Side-chain substitutions in a minibinder against a bacterial DNA gyrase inhibitor

Target sequence: MFCVANISLESFEECNKKISINTLADYRVIYERYKGSYRDLSTNWCDFQEKYQQYITNETLLIERTYDDPSITHIDECLYDLCITAPQDCALENIYTLIGGKFAAYHFKGTVDQIYTAYQSIFNVWLPKSGFEIDDRYGFDIYRKIDCNTMYMEIDFCIPIQ

Starting binder sequence: NEEESKALRKRYKVEMYQLIMLPKTIRKLYFPIGNSDNDDEDGGDFGEDFEEILKELIEEYEELREELIELREEIKEADR

The 80-residue binder has two helices. The first lies along a nonpolar surface of the DNA gyrase inhibitor that includes Val112, Tyr116, Tyr119 and Phe123, and presents basic side chains to target Glu64 and Asp141. The second meets the target's N terminus and its segment from Ile72 to Ile75.

All structures and substitution effects described here come from computational prediction, not measurement. Each variant is made from and compared with the baseline, the best design so far. Substituted positions are always the binder's.

(1) Arginine in place of Lys13 is predicted to be tolerated. The lysine only grazes target Ile134, Asp136 and Gln162, whereas arginine forms a salt bridge with target Glu133. This charge pair brings no evident benefit, and the baseline stands.

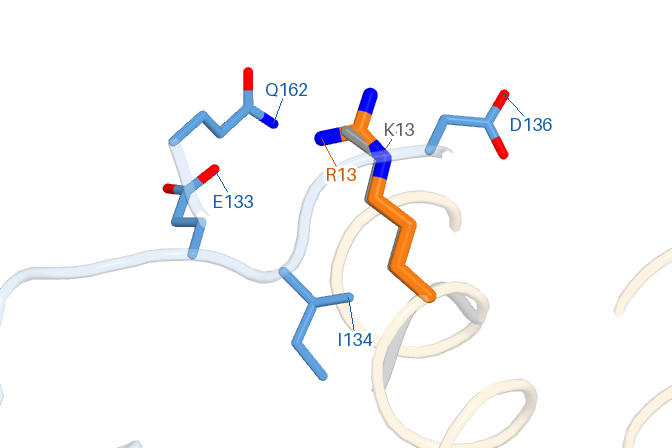
Arginine (orange) in place of Lys13 (gray), with target Glu133, Ile134 and Asp136 (blue). Only one of the repeated predictions is pictured each time, with dashes for its possible hydrogen bonds; only those that persist from model to model count as bonds in the text.

(2) Glutamate in place of Phe46 is computed to be neutral and is not kept. Neither side chain makes lasting contact with the target, which probably explains the indifference to such different chemistry.

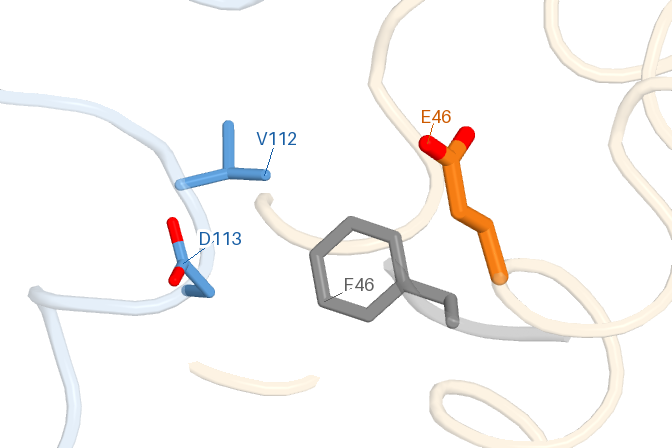
Glutamate in place of Phe46, with target Val112 and Asp113.

(3) Arginine in place of Leu29 and tyrosine in place of Ile33 are together predicted to be tolerated. Position 29 trades target Val112 for Asp113, and position 33, previously unengaged, reaches target Met151. Gains and losses may cancel, and neither substitution is retained.

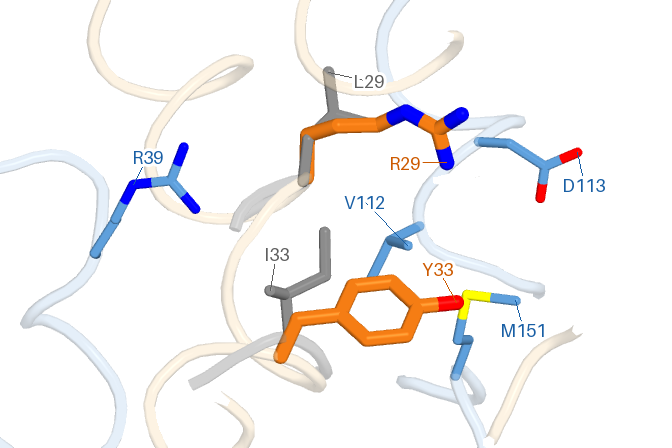
Arginine in place of Leu29 and tyrosine in place of Ile33, with target Val112, Asp113 and Met151.

(4) With proline in place of Lys13 and valine in place of Lys28, the computed result is unfavorable. Valine keeps nonpolar contact with target Ile115 and Tyr143 but forfeits the lysine's salt bridges to target Glu64 and Asp141. That loss is a plausible cause, although proline could also disturb the first helix.

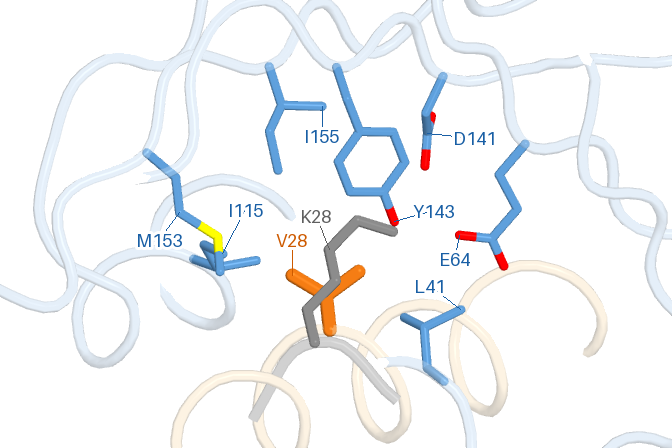
Valine in place of Lys28, with target Glu64, Ile115, Asp141 and Tyr143.

(5) Methionine in place of Tyr17 is predicted to be advantageous and enters the baseline. It stays against target Phe123 and Ile134 but gives up Gly139, Ile159, Pro160 and a hydrogen bond to the Cys158 backbone. Nearby, binder Val14 gains target Leu127. The contacts alone do not explain the improvement, though a flexible nonpolar chain may fit this patch more easily than a rigid ring.

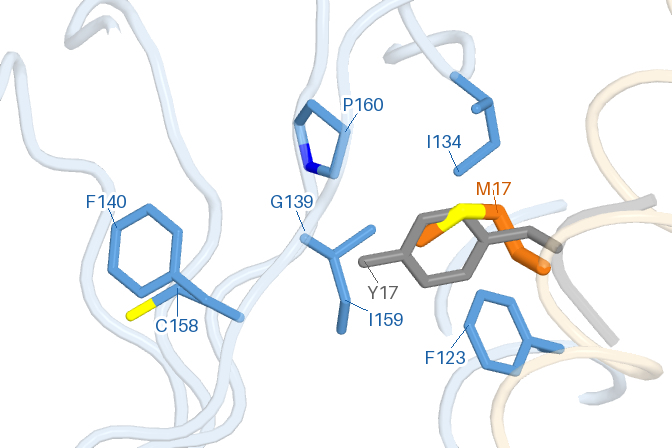
Methionine in place of Tyr17, with target Phe123, Ile134, Cys158 and Pro160.

(6) Alanine in place of Ile20, with tryptophan in place of Tyr61, is computed to be neutral. Alanine scarcely reaches target Thr66 and Pro70. Tryptophan remains against target His74 and Ile75 but lacks the tyrosine's hydrogen bonds to the Pro70 and Thr73 backbone. New contacts elsewhere may compensate, and the baseline is unchanged.

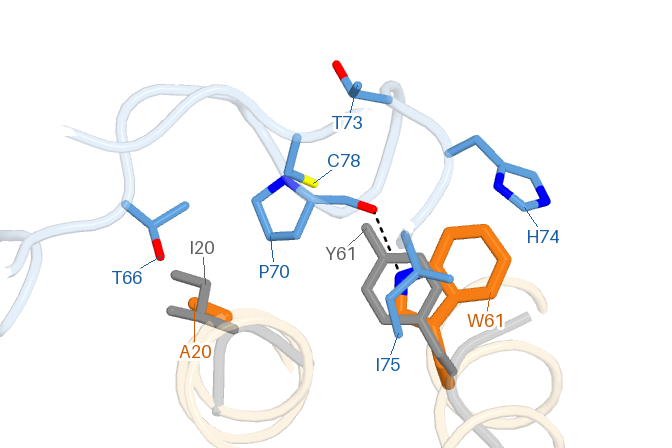
Tryptophan in place of Tyr61 and alanine in place of Ile20, with target Thr66, Pro70, His74 and Ile75.

(7) Lysine in place of Met16 and isoleucine in place of Leu54 are jointly computed to be favorable, and both are carried forward. Position 16 still touches target Pro70, while position 54 loses target Tyr38, so neither shows a local gain. Binder Phe50, however, now meets target Val112, Asp113 and Met151, suggesting that the second helix settles differently.

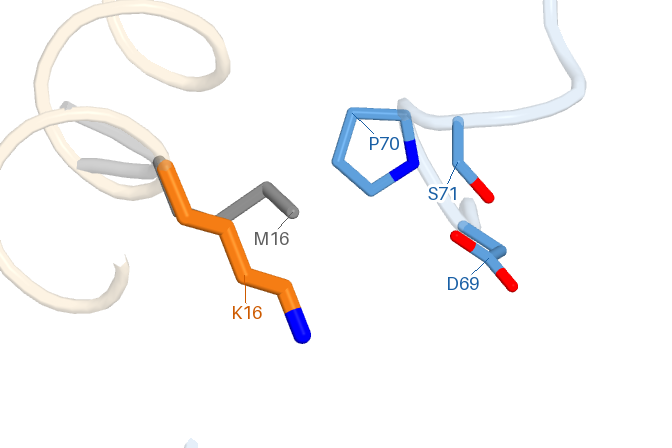
Lysine in place of Met16, with target Asp69, Pro70 and Ser71.

(8) Combining leucine in place of Gln18 with tyrosine in place of Ile20 is predicted to be damaging. Leucine keeps target Phe123 but cannot supply the glutamine's hydrogen bond to Asn124. Tyrosine extends beyond target Thr66 to Pro70 and Tyr138. Either the lost polar contact or the added bulk could be responsible.

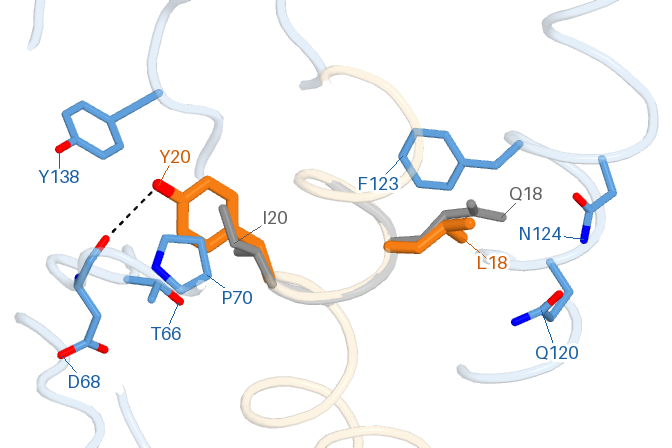
Tyrosine in place of Ile20 and leucine in place of Gln18, with target Thr66, Phe123, Asn124 and Tyr138.

(9) Arginine in place of Lys13, paired with methionine in place of Pro32, is predicted to be advantageous, and this variant becomes the baseline. Arginine hydrogen-bonds to the backbone of target Ile134 and touches Asp136. Methionine keeps the proline's target partners, Val112 and Met151, and adds Cys148 and Met153. Because Arg13 alone is neutral on the starting baseline, fuller coverage of this nonpolar patch is the likelier explanation, though a joint effect remains possible.

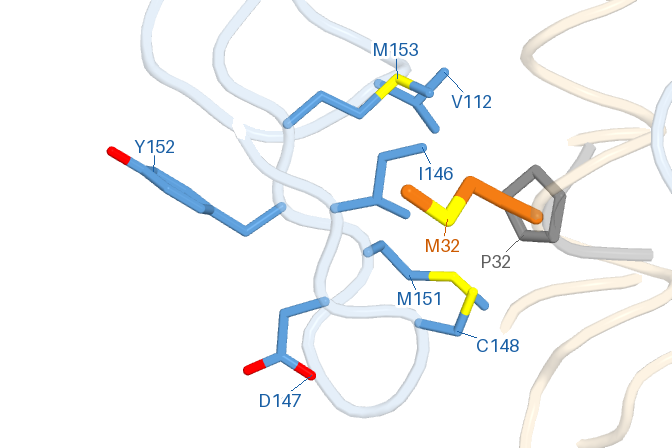
Methionine in place of Pro32, with target Val112, Cys148, Met151 and Met153.

(10) Phenylalanine in place of Leu29, with leucine in place of Phe46, is computed to be unfavorable. The new ring touches target Asp113 as well as Val112, and position 46 keeps target Met151. Binder Phe50 loses target Asp113 and binder Ile58 loses target Tyr38, hinting that one substitution or both displace the second helix.

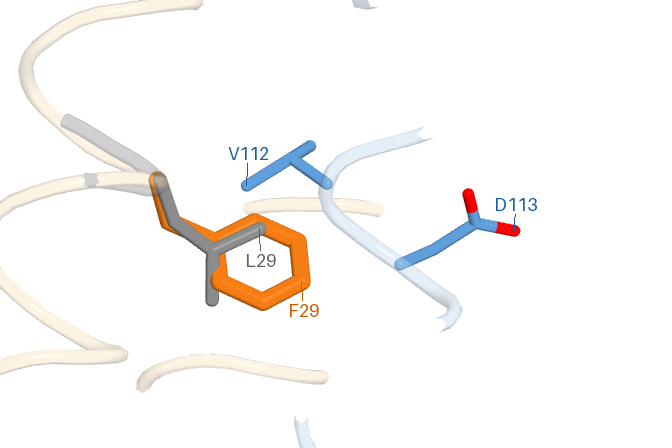
Phenylalanine in place of Leu29, with target Val112 and Asp113.

(11) Aspartate in place of Tyr30 and alanine in place of Glu56 are predicted to be damaging as a pair. Aspartate still contacts target Tyr38 and Arg39, turning a hydrogen bond with the latter into a salt bridge. Alanine loses only glancing contact with the target's N terminus. The charge pair may be a poor exchange for a broad aromatic surface, but the two effects cannot be separated.

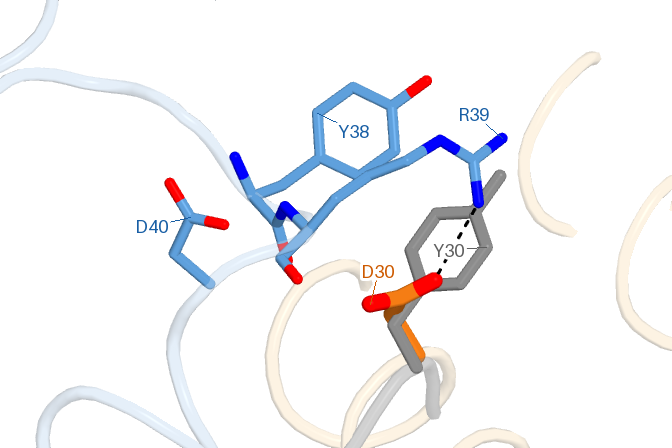
Aspartate in place of Tyr30, with target Tyr38, Arg39 and Asp40.

(12) For lysine in place of Arg27 together with isoleucine in place of Arg72, the computed outcome is unfavorable. Lysine preserves the salt bridge to target Glu64 and the contacts with Tyr38, Leu41 and Tyr80. Isoleucine loses the hydrogen bonds to target Ser71 and the contact with target Ile72. The visible loss is thus greater at position 72, although position 27 may contribute.

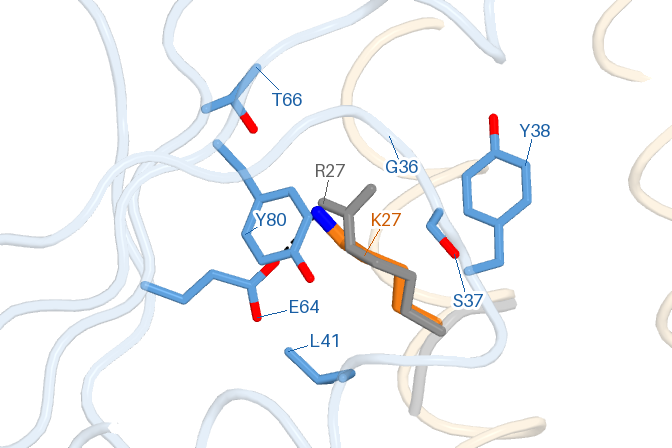
Lysine in place of Arg27, with target Tyr38, Leu41, Glu64 and Tyr80.

(13) Methionine in place of Leu29 is predicted to be tolerated but is not adopted. It maintains contact with target Val112 and adds Asp113, so a nonpolar chain of similar volume appears to serve equally well.

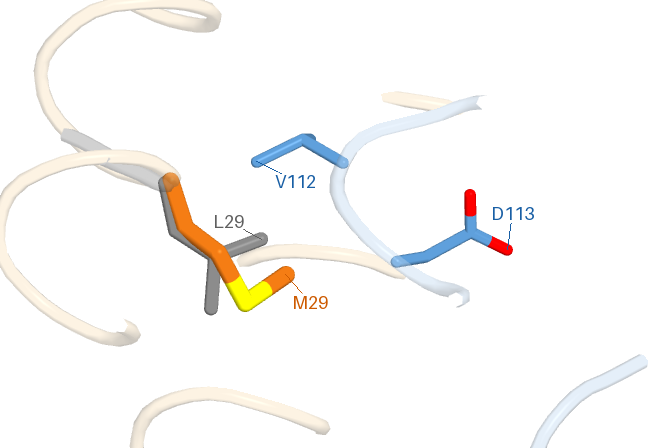
Methionine in place of Leu29, with target Val112 and Asp113.

(14) Lysine in place of Leu19, with valine in place of Leu29, is predicted to be damaging. Lysine gains a hydrogen bond to the backbone of target Pro70 but leaves Ser71, and binder Tyr12 and Lys16 lose target Asp69. Valine still reaches target Val112. Disturbance along the target loop, or valine's lower helix propensity, could account for the result.

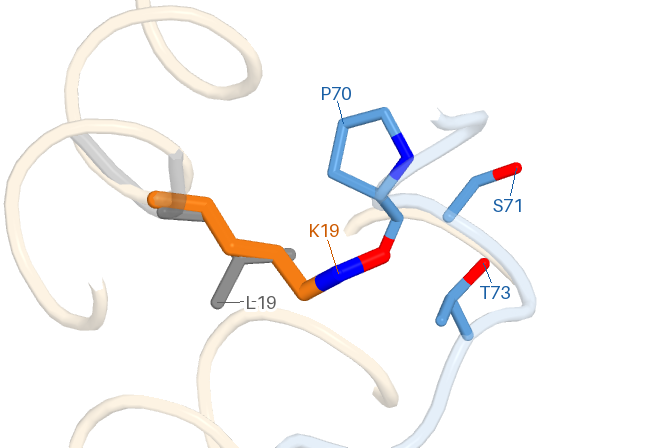
Lysine in place of Leu19, with target Pro70, Ser71 and Thr73.

(15) Lysine in place of Arg72 is computed to be unfavorable. It still hydrogen-bonds to target Ser71 but loses the bond to that residue's backbone and the close fit against Ser71 and Ile72. Binder Tyr12 also loses its hydrogen bonds to target Asp69 and Ser71. Since charge is conserved, arginine's reach and broad hydrogen-bonding guanidinium group probably matter here.

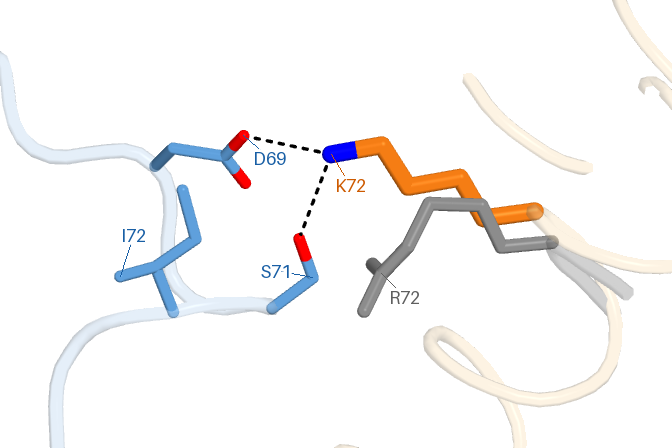
Lysine in place of Arg72, with target Asp69, Ser71 and Ile72.

(16) Threonine in place of Asn35 is predicted to be tolerated, leaving the baseline as it is. Contact with target Cys148 persists while the hydrogen bond to target Ser42 disappears, suggesting that this bond contributes little.

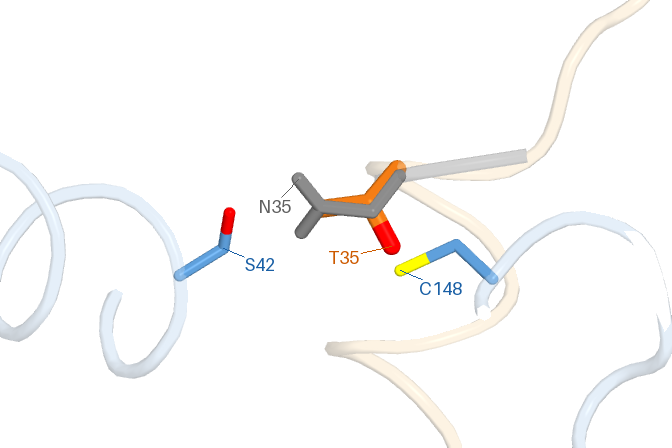
Threonine in place of Asn35, with target Ser42 and Cys148.

(17) Arginine in place of Leu57 and phenylalanine in place of Leu68 are together predicted to be severely damaging. Arginine keeps target Tyr116 but loses Phe2. Phenylalanine stays beside target Ser71, yet binder Tyr12 and Lys16 lose contacts with that loop. A charge among aromatic rings is a plausible cause, as is crowding of the loop by the larger residue 68.

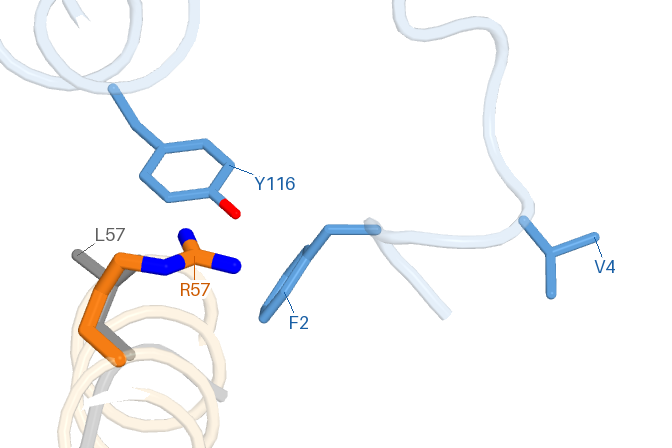
Arginine in place of Leu57, with target Phe2, Val4 and Tyr116.

The best design overall is variant 9, which carries Arg13, Lys16, Met17, Met32 and Ile54. Its interface is modelled with confidence and is predicted to be far better than the starting one.

Final binder sequence: NEEESKALRKRYRVEKMQLIMLPKTIRKLYFMIGNSDNDDEDGGDFGEDFEEIIKELIEEYEELREELIELREEIKEADR

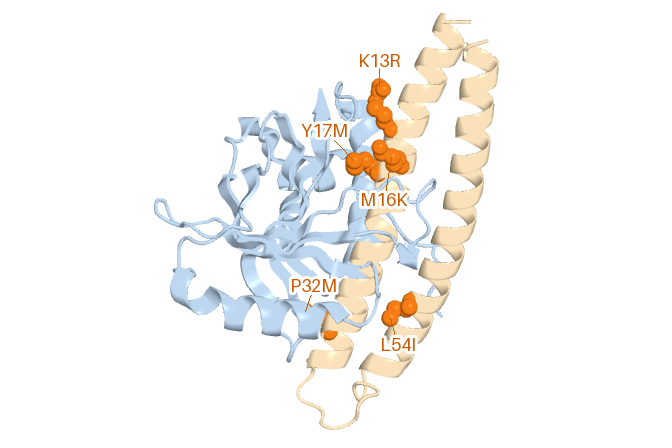
The final complex, with the target pale blue, the binder pale orange and side chains that differ from the start as orange spheres.

The predictions favor a first helix that combines basic and nonpolar side chains. Binder Lys24, Arg27 and Lys28 pair with the acidic site formed by target Glu64 and Asp141. On either side, flexible nonpolar residues are preferred: methionine at 17 against target Phe123 and, less certainly, at 32 against target Val112, Met151 and Met153. Binder Tyr30 and Phe31 add aromatic surface near target Tyr38 and Leu41, and position 29 accepts leucine or methionine. On the second helix, the favored design sets Phe50 against target Val112, Leu57 against target Phe2 and Tyr116, and Arg72 against target Ser71.

The predictions argue most directly against replacing binder Arg72, even with lysine. Paired substitutions also caution against removing the charge at binder position 28, adding charge at 19, 30 or 57, and introducing aromatic bulk at 20, 29 or 68. An added salt bridge or hydrogen bond is not in itself a reliable sign of better predicted binding.